Scientist: The starting design is an antibody Fv against a discoidin domain-containing protein from Actinomycetes.

Target: MYSVSRANDADPNSYWESANNAFPQSLGADLGSQTTVSRLVLRLPAGWGARTETLSVLTSTDGNSWSTAKASAGYGFDPATGNTVTVTFPATSARHLRVTFTGNTGWPAAQLSDIQAYAS

Starting design: VH: EVQLVESGGGLVKPGGSLKLSCAASGFTFSRLEMSWVRQSPEKRLEWVAEVNPSGSNKYYPDTLTGRFTISRDNAKNTLYLEMTSLRSEDTAMYYCASQEGSKQYWGQGTLVTVSA VL: DIVMTQSPSSLAVSVGEKVTMSCRSSQSLLTDDGLYSILAWFQQKPGQSPKMLIYWASKRASGVPDRFTGSGSGTDFTLTISSVQAEDLAVYYCKQDQYPHTFGGGTKLEIK

Co-folded model of the target and the binder:
């Protein structure tokens, strides 16, 4: 497991927010070494109302050449399931991750509380 | 029990200003976004403004940008709407609102009447 | 801005009857992946503020009776009350949650 967030701390109510009306916006992570990744778990604060965010996942081994691991799609953050979304893609060896946001129905900016990356 | 109580409405002439308040209780105010919604005499509902939990980021429809300012004081659990350059079309019941999980909280509203 | 059109503007039914009402948007409310329609339904009883009944077109908000059902996708949406009760006397609004948020004009439900 690997966790990346602008508000990366133990507070589940902390979150990162991009500038308004400035999509696309991206959040990157460096895993420190080449690592097998097949799944991201993304979270917003559990008490927030439902929203969808439109996002894609890109990976890179060297930080210069990027591949799309998951094409852009809408993801429902639903308080009924803890505002937690799982994004799965074919296992790939990567050092660098990029999540690129193009929409949010809850606020006109990208928002995220936590990212966790998994090999399986 | 959650309560949202608006105040500060009244009669004002065109071109005037008002500042509305909304006192919140029964939930953790600082963790939730807050908004203002108005309802005209014709019963039309219109979103007016929203502010993020910290108060650092705000958003308005284009038609109200520059005239209305949303703000919040998390130490006092209070939401505000400052309205300037008021017009007769701004006559409405003004509600504050929030959402926690799948529940929405609304106050009972405060009436603003803009009339010569 | 996305225009939300509701029909009928009003209707009257007897307790126990089934009611349907429509909401149409000027643009698709479906997310790019086709999984979500970003539409909510609200109930406003006389003298009260609005209350959310349905979000994402078909999900009931907490505490909402199961006689309220939302359906539809994209541009055409329906709210159904399977067996109307006297307490359902209200105006019903749809709301789309893309920016800027917009509401329909409402459907007034009266009880005979």
């Amino acid at each position: 497991m690997y966790s990346v967030s602008r508000a990366n701390d133990a507070d589940p109510n902390s979150y990162w927010e991009s500038a308004n009306n400035a999509f696309p916006q991206s959040l990157g992570a460096d895993l420190g070494s080449q690592t097998t990744v097949s799944r991201l778990v993304l979270r917003l604060p559990a008490g927030w109302g439902a929203r969808t965010e439109t996002l894609s996942v890109l990976t890179s081994t060297d930080g210069n050449s990027w591949s799309t691991a998951k094409a852009s799609a809408g993801y429902g953050f639903d308080p009924a399931t803890g505002n937690t979304v799982t994004v799965t893609f074919p296992a790939t060896s990567a050092r660098h991750l990029r999540v690129t946001f193009t929409g949010n129905t809850g606020w006109p900016a990208a928002q995220l509380s936590d990212i966790q990356a998994y090999a399986s | 029990e959650v309560q949202l109580v608006e105040s500060g409405g009244g009669l004002v002439k065109p071109g005037g200003s008002l500042k509305l308040s909304c006192a919140a209780s029964g939930f953790t105010f600082s963790r939730l976004e807050m908004s203002w919604v108005r309802q005209s005499p014709e019963k039309r509902l219109e979103w007016v403004a929203e502010v993020n939990p910290s108060g650092s980021n705000k958003y308005y429809p284009d038609t109200l940008t520059g005239r209305f300012t949303i703000s919040r004081d998390n130490a006092k659990n209070t939401l505000y709407l400052e309205m300037t350059s008021l017009r007769s079309e701004d006559t409405a019941m003004y509600y504050c609102a929030s959402q926690e999980g799948s529940k929405q909280y609304w106050g009972q509203g405060t009436l603003v009447t803009v009339s010569a | 801005d996305i225009v939300m059109t509701q029909s009928p503007s009003s209707l009257a039914v007897s307790v126990g009857e089934k009611v349907t009402m429509s909401c149409r948007s000027s643009q698709s409310l479906l997310t790019d992946d086709g999984l979500y329609s970003i539409l909510a339904w609200f109930q406003q009883k006389p003298g009260q503020s609005p209350k959310m009944l349905i979000y994402w077109a078909s999900k009931r908000a907490s505490g909402v009776p199961d006689r309220f059902t939302g359906s539809g996708s994209g541009t055409d949406f329906t709210l159904t009350i399977s067996s109307v009760q006297a307490e359902d006397l209200a105006v019903y609004y749809c709301k789309q949650d893309q920016y800027p948020h917009t509401f329909g004009g409402g459907t007034k439900l009266e009880i005979k």

How does it sit?

Colleague: Structures and changes in binding here are all predictions, not measurements. HC and LC mark the binder's heavy and light chains, each numbered sequentially; unmarked residues are the target's. HC Glu50, Asn52 and Asn57 gather around Trp107, with both asparagines hydrogen-bonding to Glu17. HC Glu33 forms a salt bridge with Arg51. LC Tyr36 and Trp56 cover the strands carrying Thr52 and Gly76, while LC Tyr99 lies along Gly106 to Pro108. The best design so far is our reference.

Scientist: True or false: LC Leu35 to Lys with LC Ser58 to Lys changes binding very little.

Colleague: False; predicted binding improves. Position 35 in CDR-L1 only grazes Gly74 either way, and position 58 in CDR-L2 makes no lasting contact. HC Asn57 even loses its hydrogen bond to Asn20, so the contacts don't explain the gain. This mutant becomes the reference.

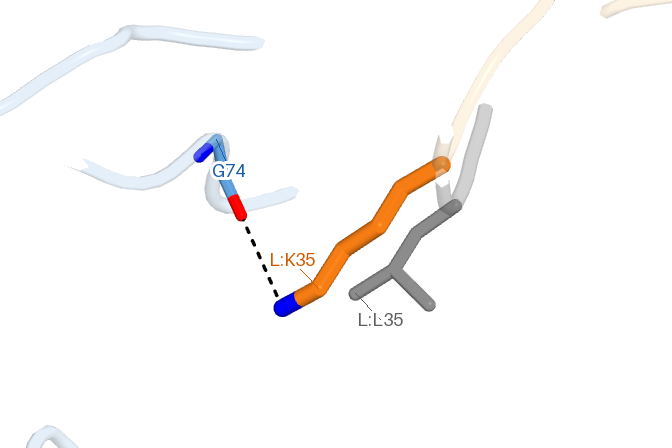
LC Leu35 to Lys near Gly74, with the old side chain gray, the new one orange and target residues blue. Dashes in these pictures mark polar contacts in a single prediction; the text follows the consensus of the predictions, so the two can differ.

Scientist: Is HC Leu32 to His with HC Gly101 to Ile a stronger or weaker binder?

Colleague: Much weaker, as modelled. In CDR-H1, histidine rests against Gly47, which leucine only brushed. In CDR-H3, isoleucine keeps glycine's backbone hydrogen bond to Gly47, and HC Glu33 gains one to Gln111. The contacts don't account for the drop, though a branched residue may strain a loop that suits glycine.

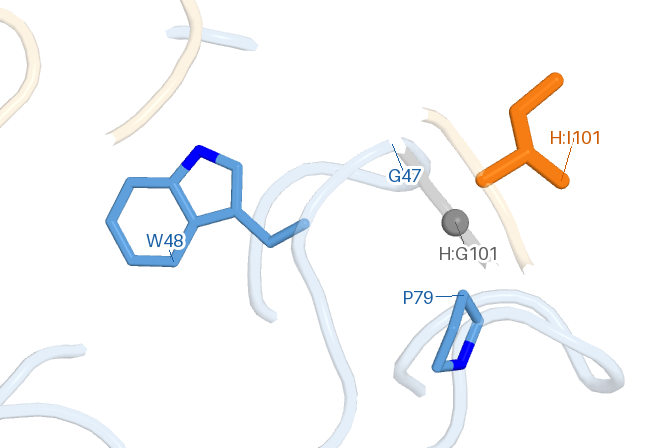
HC Gly101 to Ile with Gly47, Trp48 and Pro79.

Scientist: Does binding rise after HC Pro53 to Phe and LC Tyr99 to Lys?

Colleague: No, it is predicted to fall. Phenylalanine in CDR-H2 keeps proline's contact with Tyr15 but loses Trp48, as does the backbone of HC Arg31. Lysine in CDR-L3 gives up tyrosine's packing and hydrogen bonds along the Trp107 loop, just skimming Asn21 and Pro108. A flexible, charged chain probably replaces that flat ring poorly, but either swap could contribute.

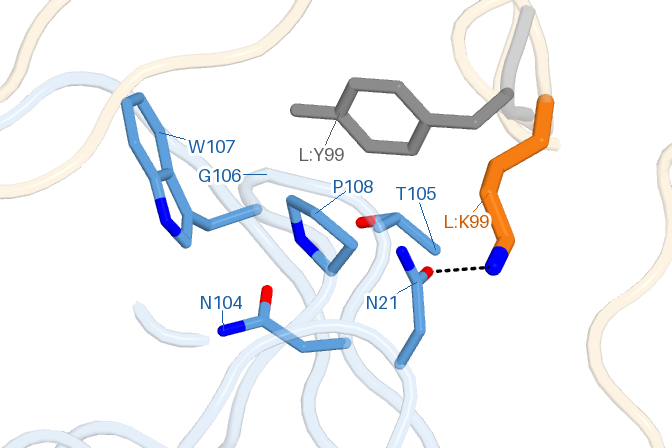
LC Tyr99 to Lys beside Gly106, Trp107 and Pro108.

Scientist: True or false: HC Asn52 to Phe with HC Gly101 to Asp makes little difference.

Colleague: False; predicted binding deteriorates sharply, and the mutant cannot be placed reliably. Phenylalanine cannot supply asparagine's hydrogen bond to Glu17, and aspartate adds charge where glycine met the Gly47 backbone. Either might be responsible.

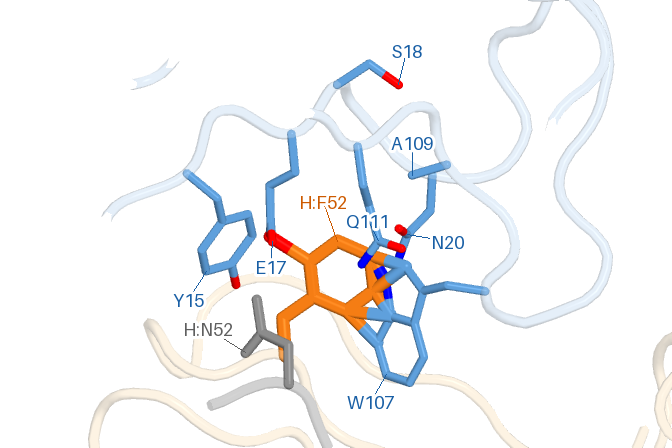
HC Asn52 to Phe with Tyr15, Glu17 and Trp107.

Scientist: Stronger or weaker with HC Asn52 to Gly and HC Asn57 to His?

Colleague: Far weaker in the prediction. Histidine preserves the bond to Glu17 and the packing on Trp107, and also touches Asn20. Glycine loses its position's bond to Glu17 and scarcely reaches Trp107. That points toward losing HC Asn52 as the cost, without isolating it.

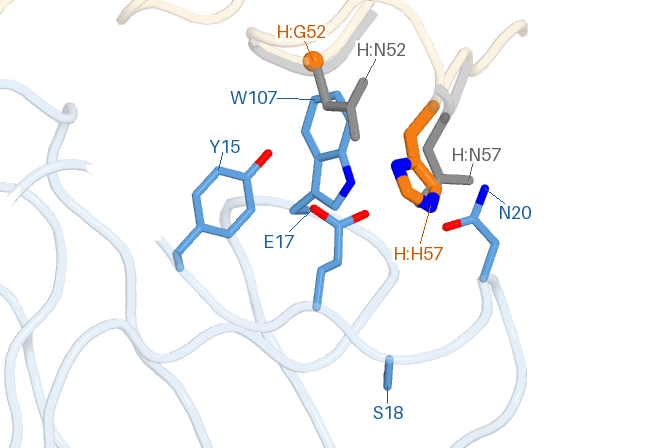
HC Asn57 to His and HC Asn52 to Gly with Glu17, Asn20 and Trp107.

Scientist: Does binding rise with HC Ser102 to Phe and LC Tyr36 to Lys?

Colleague: No, computed binding falls steeply, with no dependable pose. The CDR-H3 serine only skimmed Pro79, but the CDR-L1 tyrosine covered Thr52, Tyr75 and Gly76 and hydrogen-bonded to the Gly76 backbone. Losing that ring could hurt, as could bulk at HC position 102.

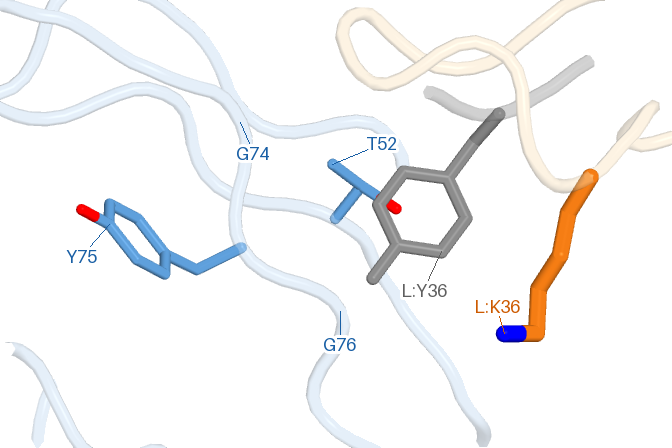
LC Tyr36 to Lys with Thr52, Gly74, Tyr75 and Gly76.

Scientist: True or false: HC Leu32 to Asn with LC Ile38 to Val leaves binding much the same.

Colleague: False; modelled binding worsens. Asparagine grazes Gly47 as leucine did, and valine in CDR-L1 still sits against Thr105. The contacts offer no explanation; perhaps the leucine supports its own loop.

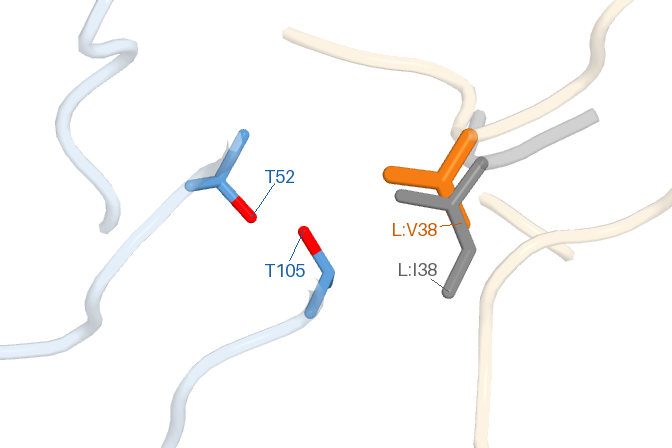
LC Ile38 to Val with Thr52 and Thr105.

Scientist: Is HC Arg31 to Lys with LC Tyr99 to Phe stronger or weaker?

Colleague: Neither; it is predicted to be about on par, and the reference stays. Lysine keeps arginine's contact with Asn13 and backbone bond to Trp48. Phenylalanine loses the hydroxyl's bonds to the Gly106 and Trp107 backbone but retains the packing, while HC Asn57 regains its bond to Asn20. The ring seems to matter more than the hydroxyl.

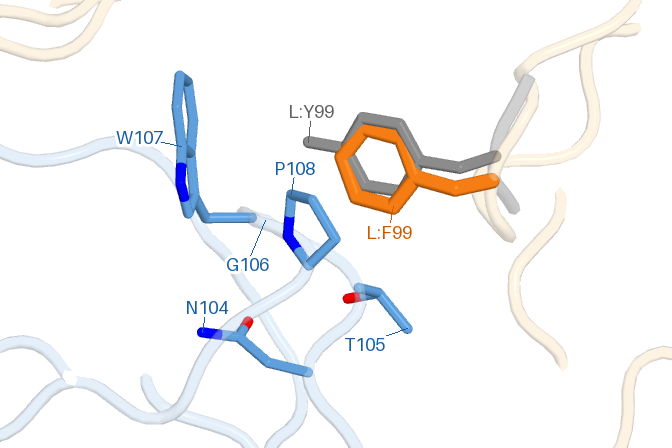
LC Tyr99 to Phe beside Gly106, Trp107 and Pro108.

Scientist: Does binding rise after HC Glu33 to Ala, LC Ile38 to Val and LC Tyr55 to Asn?

Colleague: Yes, predicted binding rises. Alanine gives up the Arg51 salt bridge, and asparagine, in the framework, loses tyrosine's bond to Asp78 and barely reaches Ala50. However, valine now touches Thr52 as well as Thr105, LC Thr31 meets Gly74, and LC Asp32 touches Thr54 and hydrogen-bonds to Ser72. Smaller side chains may let CDR-L1 settle closer, though no single swap earns the credit. All three enter the reference.

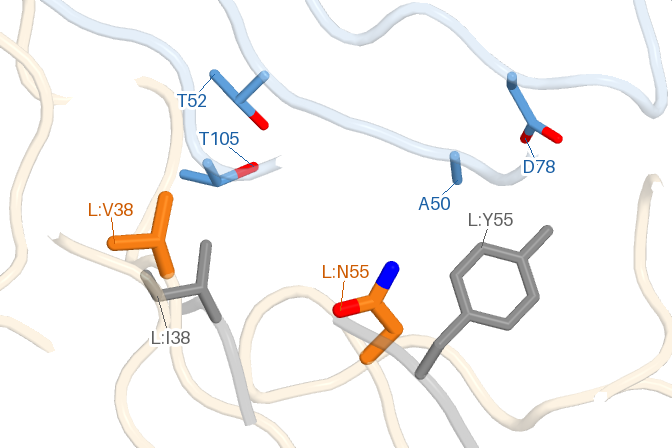
LC Ile38 to Val and LC Tyr55 to Asn with Ala50, Thr52, Asp78 and Thr105.

Scientist: True or false: HC Ser102 to Tyr with LC Asn55 to Met hardly alters binding.

Colleague: False; predicted binding drops heavily. Tyrosine reaches well beyond serine, covering Ala50, Asp78 and Pro79 and hydrogen-bonding to Asp78, while methionine presses on Ala50. But LC Lys59 loses its salt bridge to Asp78, LC Trp56 its bond to Thr52, and LC His101 its bond to the Thr105 backbone. The added bulk may displace better contacts.

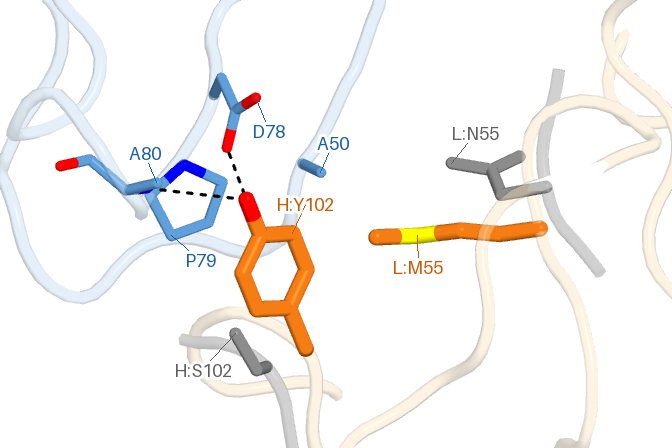
HC Ser102 to Tyr and LC Asn55 to Met with Ala50, Asp78 and Pro79.

Scientist: Stronger or weaker with HC Leu32 to Asp and LC Asp32 to Tyr?

Colleague: Much weaker by prediction, with no trustworthy pose. The LC aspartate fitted against Thr54 and bonded to Ser72, where a large ring may not fit. The HC leucine only brushed Gly47 and Trp48, but a charge there might unsettle its loop.

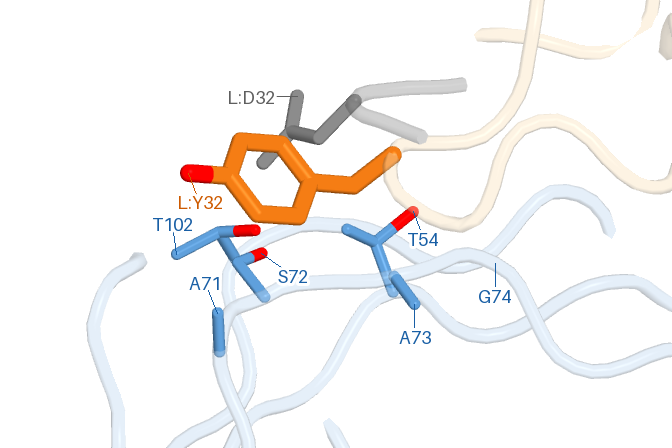
LC Asp32 to Tyr, laid onto the earlier design's pose, with Thr54 and Ser72.

Scientist: Does binding rise after HC Gly101 to Ser and LC Asp33 to Glu?

Colleague: No, it is expected to fall sharply, and the placement becomes uncertain. Both swaps are modest, but both residues hydrogen-bonded to target backbone: glycine to Gly47, and the CDR-L1 aspartate to Gly74. Such bonds may leave little tolerance for an extra side chain or a longer one.

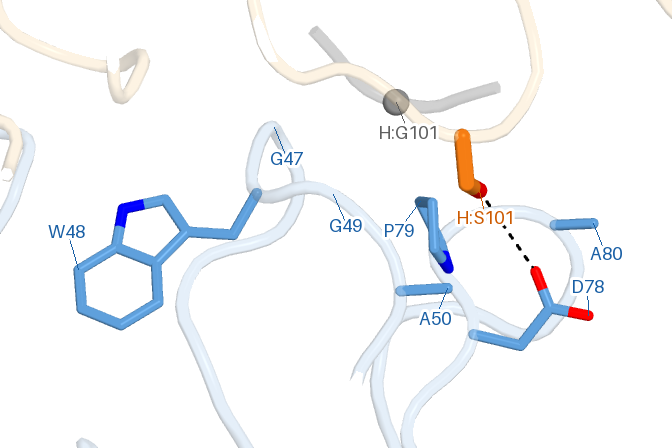
HC Gly101 to Ser with Gly47, Trp48 and Pro79.

Scientist: True or false: HC Asn57 to Arg with HC Gln99 to Glu has little effect.

Colleague: False; computed binding is far poorer, with no convincing pose. Asparagine bonded to Glu17 and Asn20 against Trp107. Arginine complements Glu17 in charge but may be too long. Glutamate puts a charge where the CDR-H3 glutamine lay on Gly49, which could also be costly.

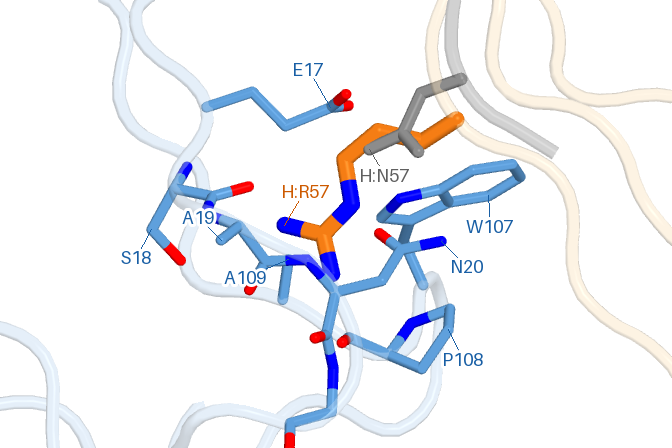
HC Asn57 to Arg, laid onto the earlier design's pose, with Glu17, Asn20 and Trp107.

Scientist: Is HC Ala33 to Glu with LC Gln98 to Trp stronger or weaker?

Colleague: Stronger, as predicted structures have it. Neither old residue made a lasting contact. Glutamate restores the Arg51 salt bridge, touches Trp107 and hydrogen-bonds to Gln111, while tryptophan extends CDR-L3 onto Gly103 and Thr105. Both plausibly help, outweighing the lost bond from LC His101 to Thr105. This mutant becomes the reference.

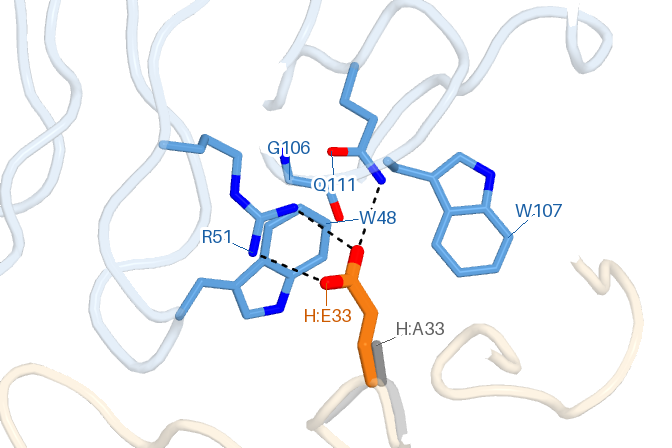
HC Ala33 to Glu with Arg51, Trp107 and Gln111.

Scientist: Does binding rise with HC Gly101 to Phe and LC Trp98 to Arg?

Colleague: No, modelled binding falls a long way. Phenylalanine keeps the Gly47 backbone bond and adds packing on Ala46 and Gly47. Arginine loses tryptophan's hold on Gly103 and Thr105, and CDR-L1 sheds packing on Thr52, Thr54 and Ser72. Losing either the tryptophan or the glycine could explain it.

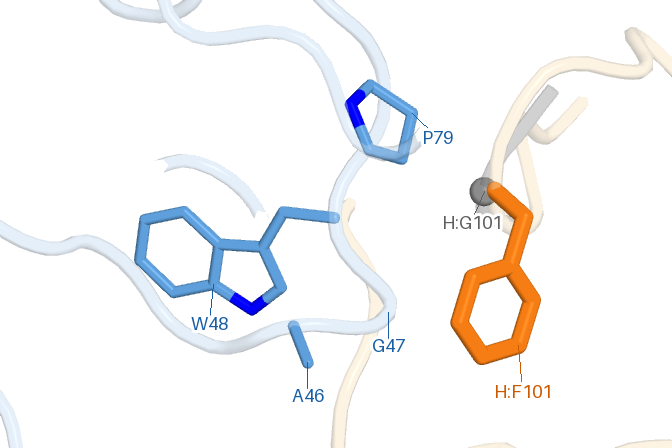
HC Gly101 to Phe with Ala46, Gly47, Trp48 and Pro79.

Scientist: Which design comes out best?

Colleague: The one carrying LC Leu35 to Lys, Ile38 to Val, Tyr55 to Asn, Ser58 to Lys and Gln98 to Trp, with HC back at its starting sequence. It is predicted to bind far better than the start, with a confidently modelled interface.

Final design: VH: EVQLVESGGGLVKPGGSLKLSCAASGFTFSRLEMSWVRQSPEKRLEWVAEVNPSGSNKYYPDTLTGRFTISRDNAKNTLYLEMTSLRSEDTAMYYCASQEGSKQYWGQGTLVTVSA VL: DIVMTQSPSSLAVSVGEKVTMSCRSSQSLLTDDGKYSVLAWFQQKPGQSPKMLINWAKKRASGVPDRFTGSGSGTDFTLTISSVQAEDLAVYYCKQDWYPHTFGGGTKLEIK

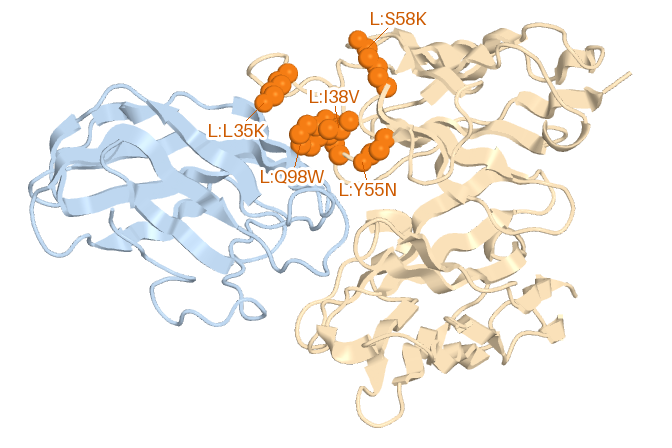
The final complex, target pale blue and binder pale orange, with side chains that differ from the start as orange spheres.

Scientist: So what does this target want?

Colleague: The predictions favor aromatic rings on its glycine-containing surfaces: LC Tyr36 over Gly76, LC Trp98 over Gly103 and Thr105, and Tyr or Phe at LC position 99 along the Trp107 loop. They favor compact polar residues at HC Asn52 and Asn57 for Glu17, and at LC Asp32 and Asp33 for Ser72 and Gly74. HC Glu33 suits Arg51, although a mutant improved without it, and LC Lys59 suits Asp78.

They also favor keeping HC Gly101 and Leu32, since every mutant replacing either fared worse. Avoid trading those rings for long positive side chains, or crowding Ala50 and Asp78 with bulk at HC position 102. Because the swaps always came in combinations, each of these preferences remains an inference.